# A minibinder against a bacterial maltose acetyltransferase domain-containing protein

The target is a bacterial maltose acetyltransferase domain-containing protein.

Target sequence: MDRQSMLHSQKIYFCTDEELAKQQMQCLEILYDYNQTRPSEGEKRGEILQRLLGAVGDNCYLEPPLRANWGRHTYLGDNVYANFNLTLVDDTYIYIGNSVMIGPNVTIATAGHPIEPALCRE

Starting binder sequence: GRYELEVVALLGGPDDPLVITVQARRVEVTVDKPDARAETRREGDNVIVTAFRDEPNPDDPDVTVRLVYN

Here is the predicted structure of the unmutated complex.
């Protein structure tokens, strides 16, 4: 199943408000680590990005600082570059597609309802 | 320079837009579905791109929004 098919077929069983808060806190903890990386630590930065996002293709670089409220709802294809201050409000799933160059201070936001999150639907 | 962004998102209806904000002099926006559209609004140095549908399309829910901007 490819990444776009995953976005279509995701189904979440039984998730409490406590579990949602834990997932968002995990995102914030990983982002803190990401944003503390030094410019010379590209390999570490890439490893953290893989933990943060739902998927990361080949040759992706996002210049810190990075912001996201879920992280796991965002999927990167191959050859994605973003300059400083990318913000991802990924309340529903976002795929950022191959071979893109994102300038500084870009916000990408989906509008989800807090009562029916995509990850926690019964 | 010149920037390019391609975002695929699930557009479920008028309450579920995709909103992209970029700092740009010019933005060219394309949308890959006939039942989806994008509107742009300038606010200072920012261009706010809102992509949306009037009705959900569960048989073809994904919309690709592509920006080319500088």
């Amino acid at each position: 199943m490819d990444r776009q098919s995953m976005l279509h077929s995701q189904k979440i069983y039984f998730c409490t408000d406590e579990e949602l808060a834990k997932q968002q806190m995990q995102c914030l903890e990983i982002l803190y680590d990401y944003n503390q990386t030094r410019p010379s630590e590209g390999e570490k930065r890439g490893e953290i990005l893989q933990r943060l996002l739902g998927a990361v293709g080949d040759n992706c670089y996002l210049e810190p600082p990075l912001r996201a409220n879920w992280g796991r709802h965002t999927y990167l294809g191959d050859n994605v570059y973003a300059n400083f201050n990318l913000t991802l409000v990924d309340d529903t799933y976002i795929y950022i597609g191959n071979s893109v160059m994102i300038g500084p201070n870009v916000t990408i936001a989906t509008a989800g309802h807090p009562i029916e999150p995509a990850l926690c639907r019964e | 320079g010149r920037y390019e962004l391609e975002v695929v998102a699930l557009l479920g209806g008028p309450d579920d837009p995709l909103v992209i904000t970029v700092q740009a002099r010019r933005v060219e926006v394309t949308v890959d579905k006939p039942d989806a559209r994008a509107e742009t609004r300038r606010e200072g140095d920012n261009v706010i791109v809102t992509a949306f549908r009037d009705e959900p399309n569960p048989d073809d829910p994904d919309v690709t929004v592509r920006l080319v901007y500088n």

All structures and outcomes described here are computed, and none has been confirmed by experiment.

## The binder's first strand

The first mutant carries V8R. Binder V8 lies against target Y95, and their backbones are hydrogen bonded. Predicted affinity increases, and this mutant becomes the best design so far. Arginine makes the same contacts as valine, so they do not explain the gain, although a long, cationic side chain may suit the neighbouring aromatic ring.

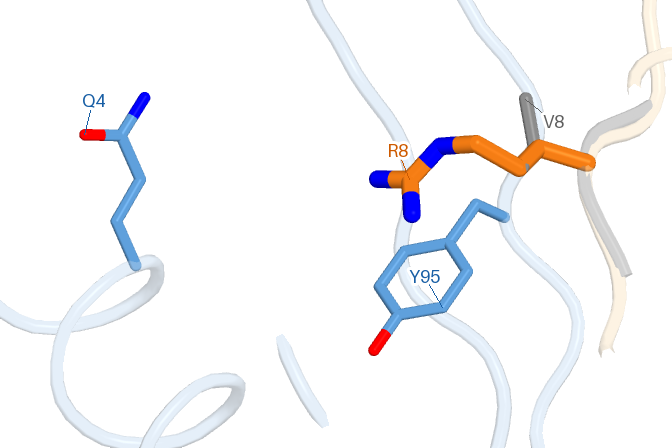
The V8R mutation beside target Q4 and Y95, with the old side chain in gray, the new one in orange and target residues in blue. Throughout, dashed lines are the polar contacts of just the one model drawn; the discussion ignores those that don't recur across predictions.

A9V enlarges a binder alanine that only grazes target Y93 and T110. The mutant ranks level with the best design so far and is set aside. Valine also brushes target I94, while binder D16 loses touch with target A111. The added bulk seems to find little to hold.

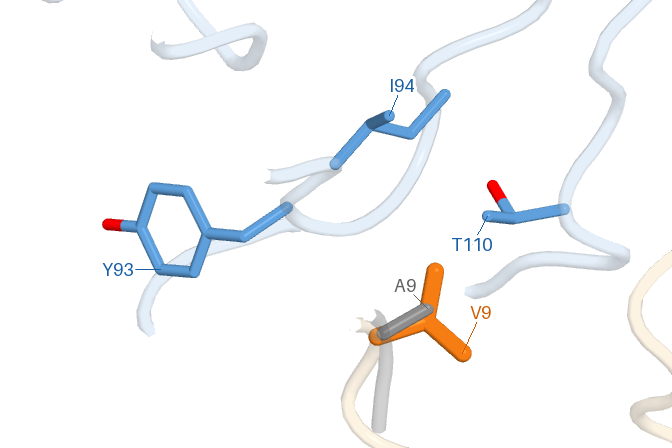
A9V with target Y93, I94 and T110.

Binder E4, which pairs with target M101 through the backbone, is replaced in E4N. The mutation is predicted to be advantageous and is carried forward with V8R. Asparagine keeps the pairing, rests against target V100, and hydrogen bonds through its side chain to the backbone of target S99 and M101. Binder P17 also gains contact with target A111. The short amide probably helps because, unlike glutamate, it can donate hydrogen bonds as well as accept them.

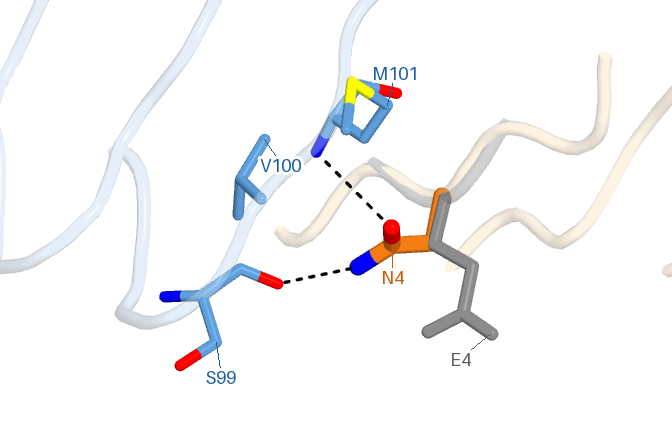
E4N with target S99, V100 and M101.

## Around target Y93, Y95 and M101

D62A removes a fifth-strand aspartate that touches and hydrogen bonds to target Y93 in the best design so far. Predicted affinity is essentially unchanged, and D62 stays. Alanine makes no lasting contact, and binder N4 slips off target V100, which suggests that the bond to Y93 contributes little.

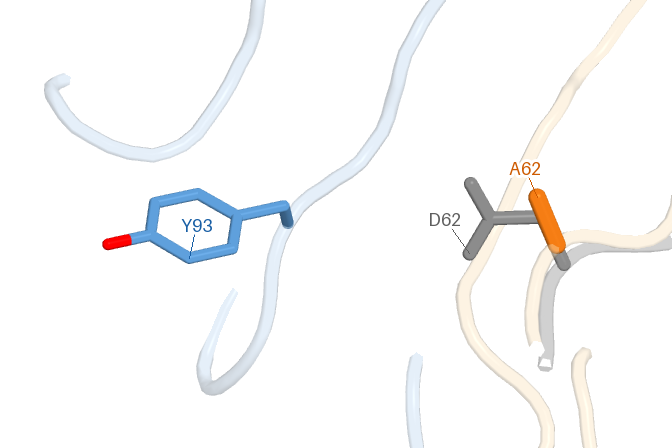
D62A with target Y93.

R8Y puts a tyrosine where the binder's arginine lies along target Y95. This mutant ranks lower and is discarded. Tyrosine retains the Y95 contact and backbone bond and reaches target R3, while binder L10 meets target L7. These additions do not account for the decline, which may reflect the loss of arginine's charge or flexibility.

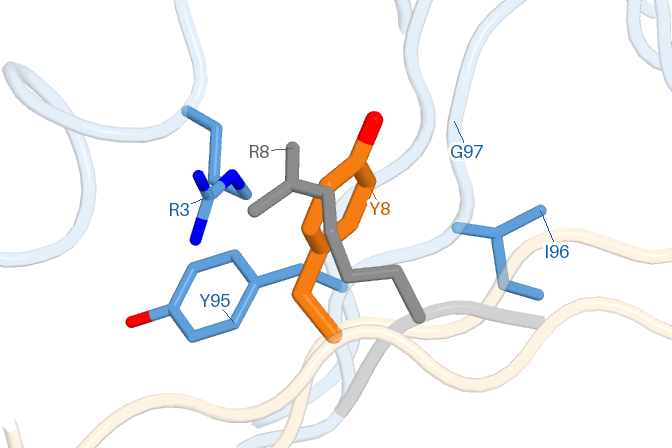
R8Y with target R3, Y95, I96 and G97.

The ring of binder Y3 covers target M101, I102 and G103, and Y3I exchanges it for a branched aliphatic group. Predicted affinity decreases sharply, so the tyrosine is kept. Isoleucine reaches only M101, and binder N4 loses both its contact with target V100 and its side-chain bond to M101. A broad ring apparently suits the flat surface at the glycine, and it may also steady the adjacent asparagine.

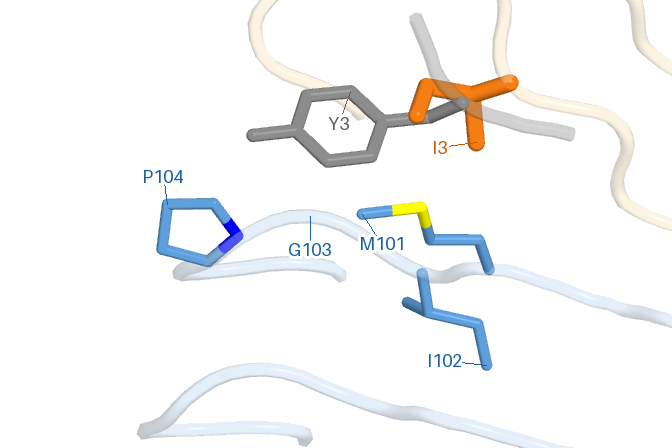
Y3I with target M101, I102, G103 and P104.

## The binder's second strand

V22F alters a binder valine that sits against target V106. The mutation is predicted to be tolerated but is not adopted. Phenylalanine merely skims target N105 and V106, and binder Q23 no longer nestles against N105. The larger group seems to find no pocket to fill.

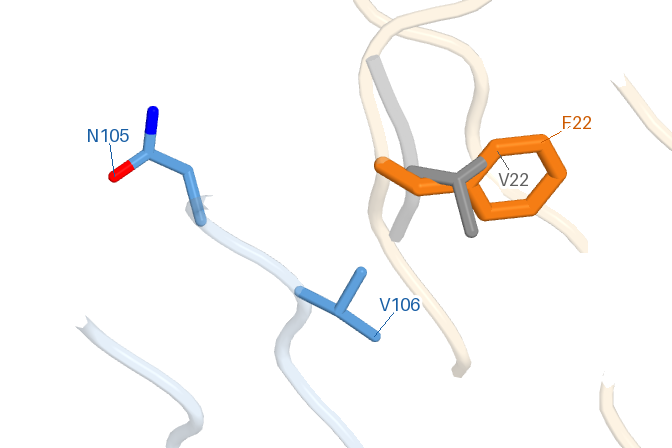
V22F with target N105 and V106.

In V19T, a hydroxyl replaces a methyl on a binder residue that pairs with the backbone of target A109. The ranking hardly moves, and valine remains. The pairing survives, although binder N4 and P17 lose side-chain contact with target V100 and A111, respectively. Both residues favor strands, which is probably enough where the interaction runs through the main chain.

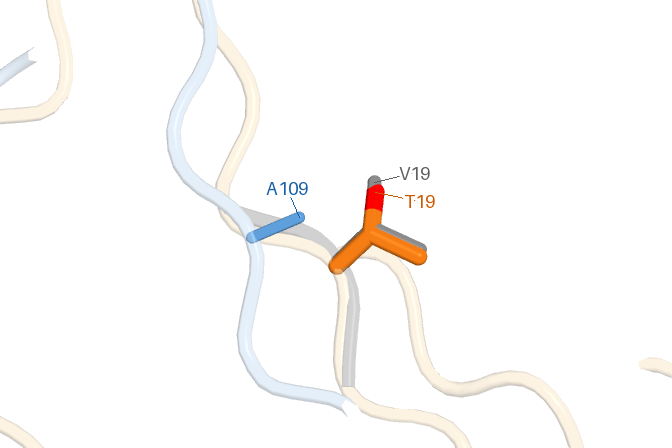
V19T with target A109.

## Along the binder's first strand

E6R reverses the charge of a binder residue that leans on target G97 and shares a backbone hydrogen bond with it. The mutant ranks alongside the best design so far without displacing it. Arginine keeps that bond and trades the packing for a hydrogen bond to the backbone of target N98, while binder P17 loosens against target A111. Charge appears to matter little here.

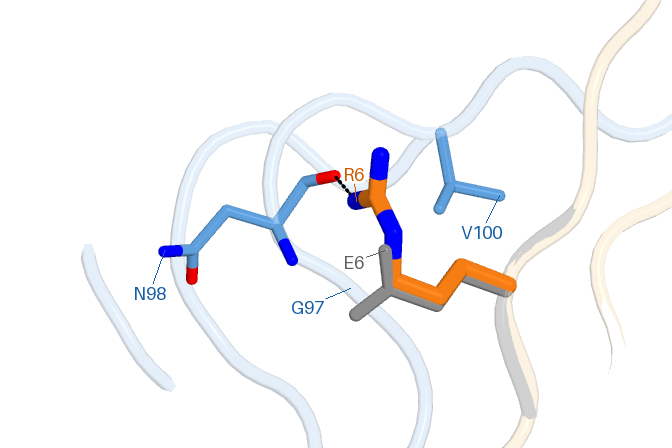
E6R with target G97, N98 and V100.

Y3W substitutes tryptophan for the binder tyrosine over target M101, I102 and G103. Predicted affinity holds steady, and Y3 is retained. The indole preserves these contacts and extends to target Y81 and P104. Taken with Y3I, this suggests that an aromatic face matters, but that further area adds little.

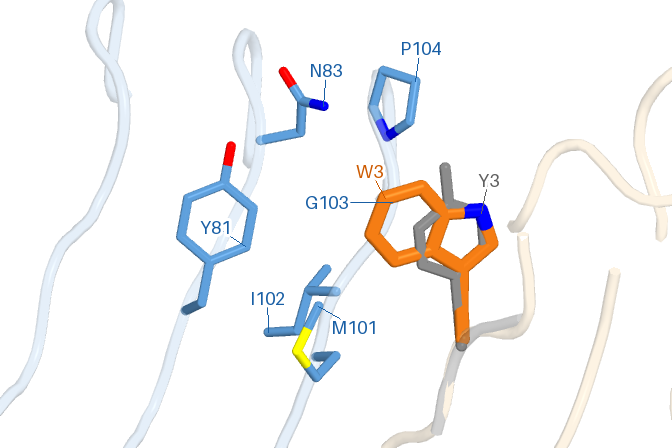
Y3W with target Y81, N83, M101, I102, G103 and P104.

Binder L5 fits against target I102 and I108, and L5F makes it aromatic. The mutation is predicted to be damaging and is dropped. Phenylalanine keeps I102 but leaves I108 for target V100 and V106. Binder N4 loses its side-chain bonds to target S99 and M101, along with its V100 contact. The ring is probably too bulky to settle here without disturbing its neighbour.

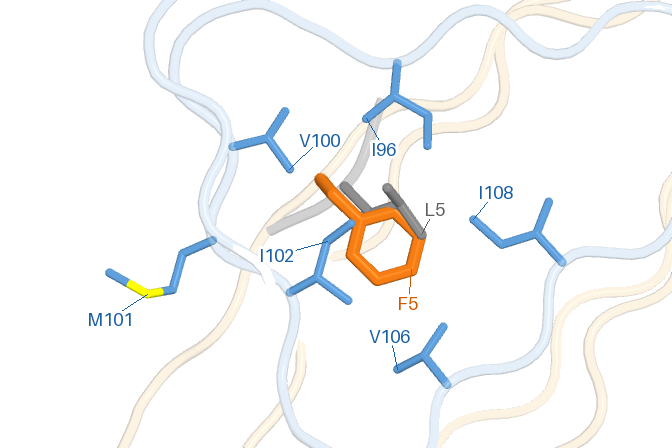
L5F with target I96, V100, M101, I102, V106 and I108.

R8K tests lysine in place of the binder arginine beside target Y95. The two designs rank about equally, and arginine stays. Lysine reproduces both the packing and the backbone bond. Since valine and tyrosine fare less well than arginine, a long, flexible, positive side chain is the likely preference.

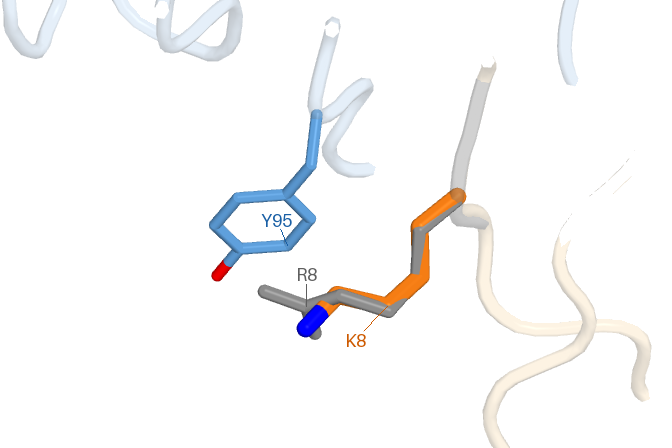
R8K with target Y95.

E6D shortens the binder glutamate that lies on and pairs with target G97. There is no appreciable change in predicted affinity, and the mutation is not kept. Aspartate maintains both interactions, though binder P17 again eases away from target A111. As with E6R, the backbone bond seems to be what counts.

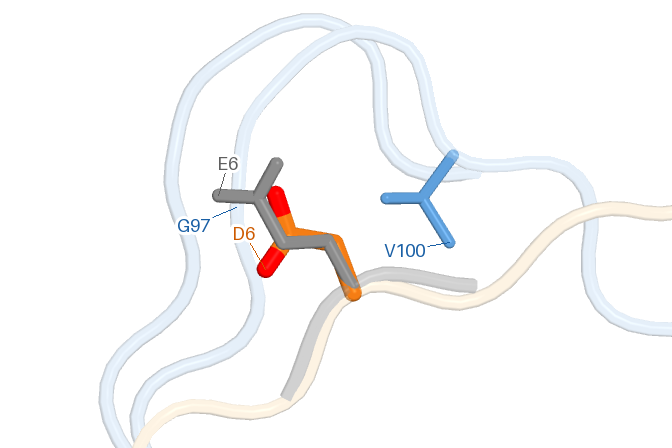
E6D with target G97 and V100.

## Target Y93 and the surface near G103

D62N neutralizes the binder aspartate bonded to target Y93. It is predicted to be tolerated, leaving the best design so far as it is. Asparagine does not hold on to the target, and binder P17 gives up both its packing and its backbone bond with target A111. Neither contact appears essential.

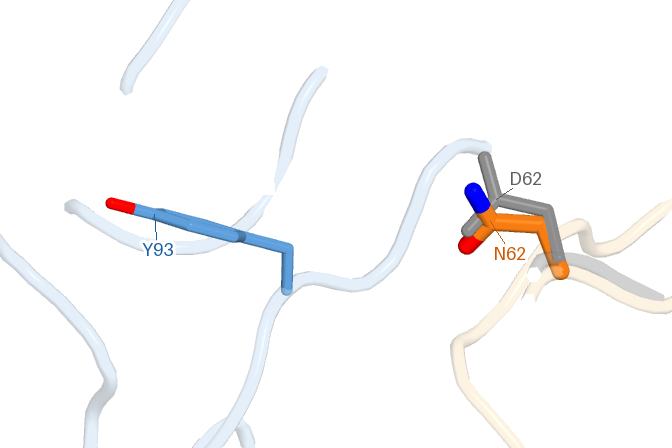
D62N with target Y93.

With D62S, a serine takes the place of the same binder aspartate against target Y93. The mutant ranks much the same and is not pursued. Serine forms no persistent contact, and binder N4 parts from target V100. Alanine, asparagine and serine thus all point to a dispensable interaction.

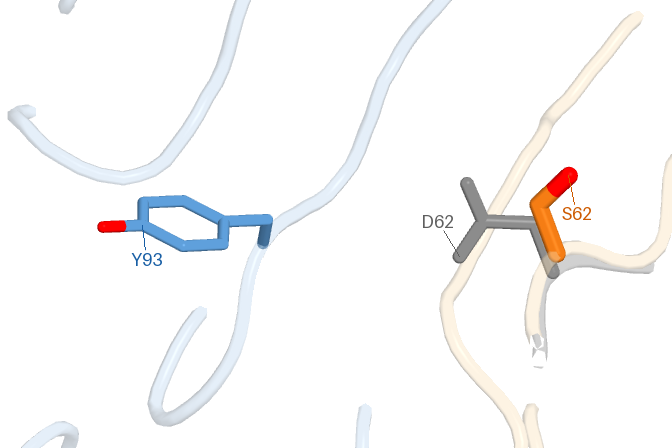
D62S with target Y93.

L10R introduces a charge where a binder leucine rests on target Y93. Predicted affinity stays about level, and leucine is retained. Arginine has only glancing contact with Y93, and binder N4 loses touch with target V100. Close packing on this tyrosine therefore seems to add little.

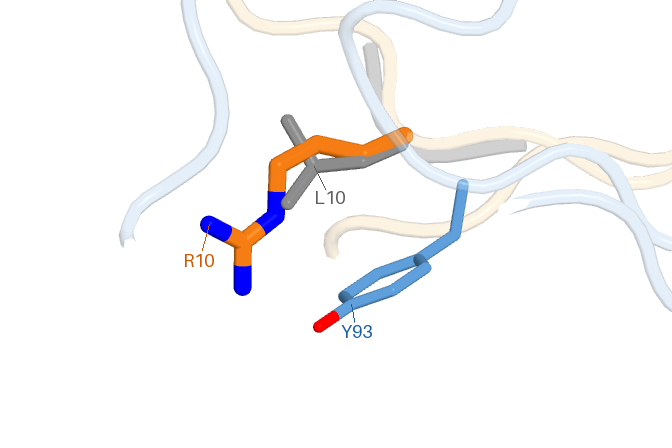
L10R with target Y93.

Y3S strips the ring from the binder residue covering target M101, I102 and G103. Predicted affinity decreases, and the mutant is rejected. Serine scarcely reaches M101 and G103, again implying a need for an aromatic face. The penalty is smaller than for isoleucine, perhaps because the contacts of binder N4 survive.

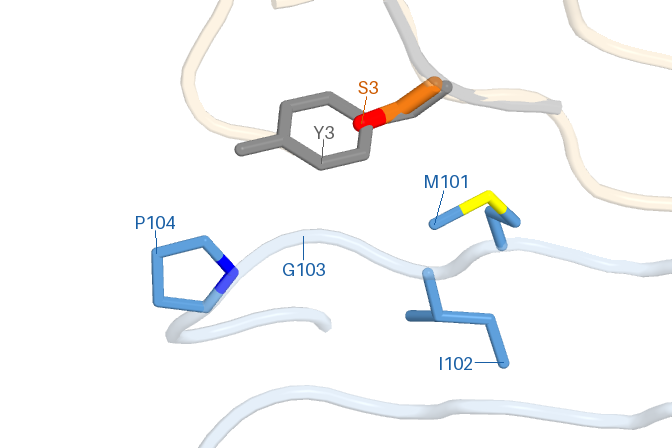
Y3S with target M101, I102, G103 and P104.

## The interface as a whole

The best design overall combines V8R and E4N. It ranks far higher than the starting binder, and its interface is predicted with confidence.

Final binder sequence: GRYNLEVRALLGGPDDPLVITVQARRVEVTVDKPDARAETRREGDNVIVTAFRDEPNPDDPDVTVRLVYN

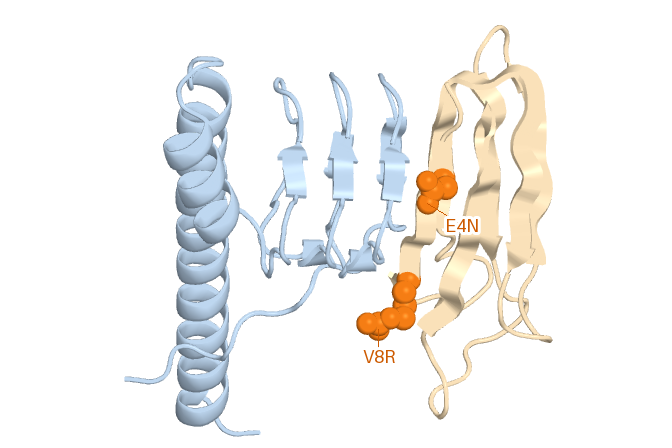
The final complex, with the target in pale blue, the binder in pale orange and the side chains that differ from the start as orange spheres.

The predictions favor a binder that pairs with the target's backbone along both sides of a hydrophobic surface. Binder positions 4, 6 and 8 bond to target M101, G97 and Y95, while positions 17, 19 and 21 bond to target A111, A109 and T107. Between them, binder L5, V7, I20 and V22 cover target I102, V106 and I108, although V7 and I20 are untested.

The clearest predicted side-chain preferences lie in the binder's first strand. Position 3 favors tyrosine or tryptophan over target M101 to G103, and position 4 an asparagine that bonds to the target backbone. Position 5 favors leucine, and position 8 arginine or lysine beside target Y95. Binder positions 6, 9, 10, 19, 22 and 62 accept the substitutions tried, with no clear predicted gain. The changes to avoid are removing the ring at position 3 and introducing one at position 5 or 8, even where it would touch more of the target.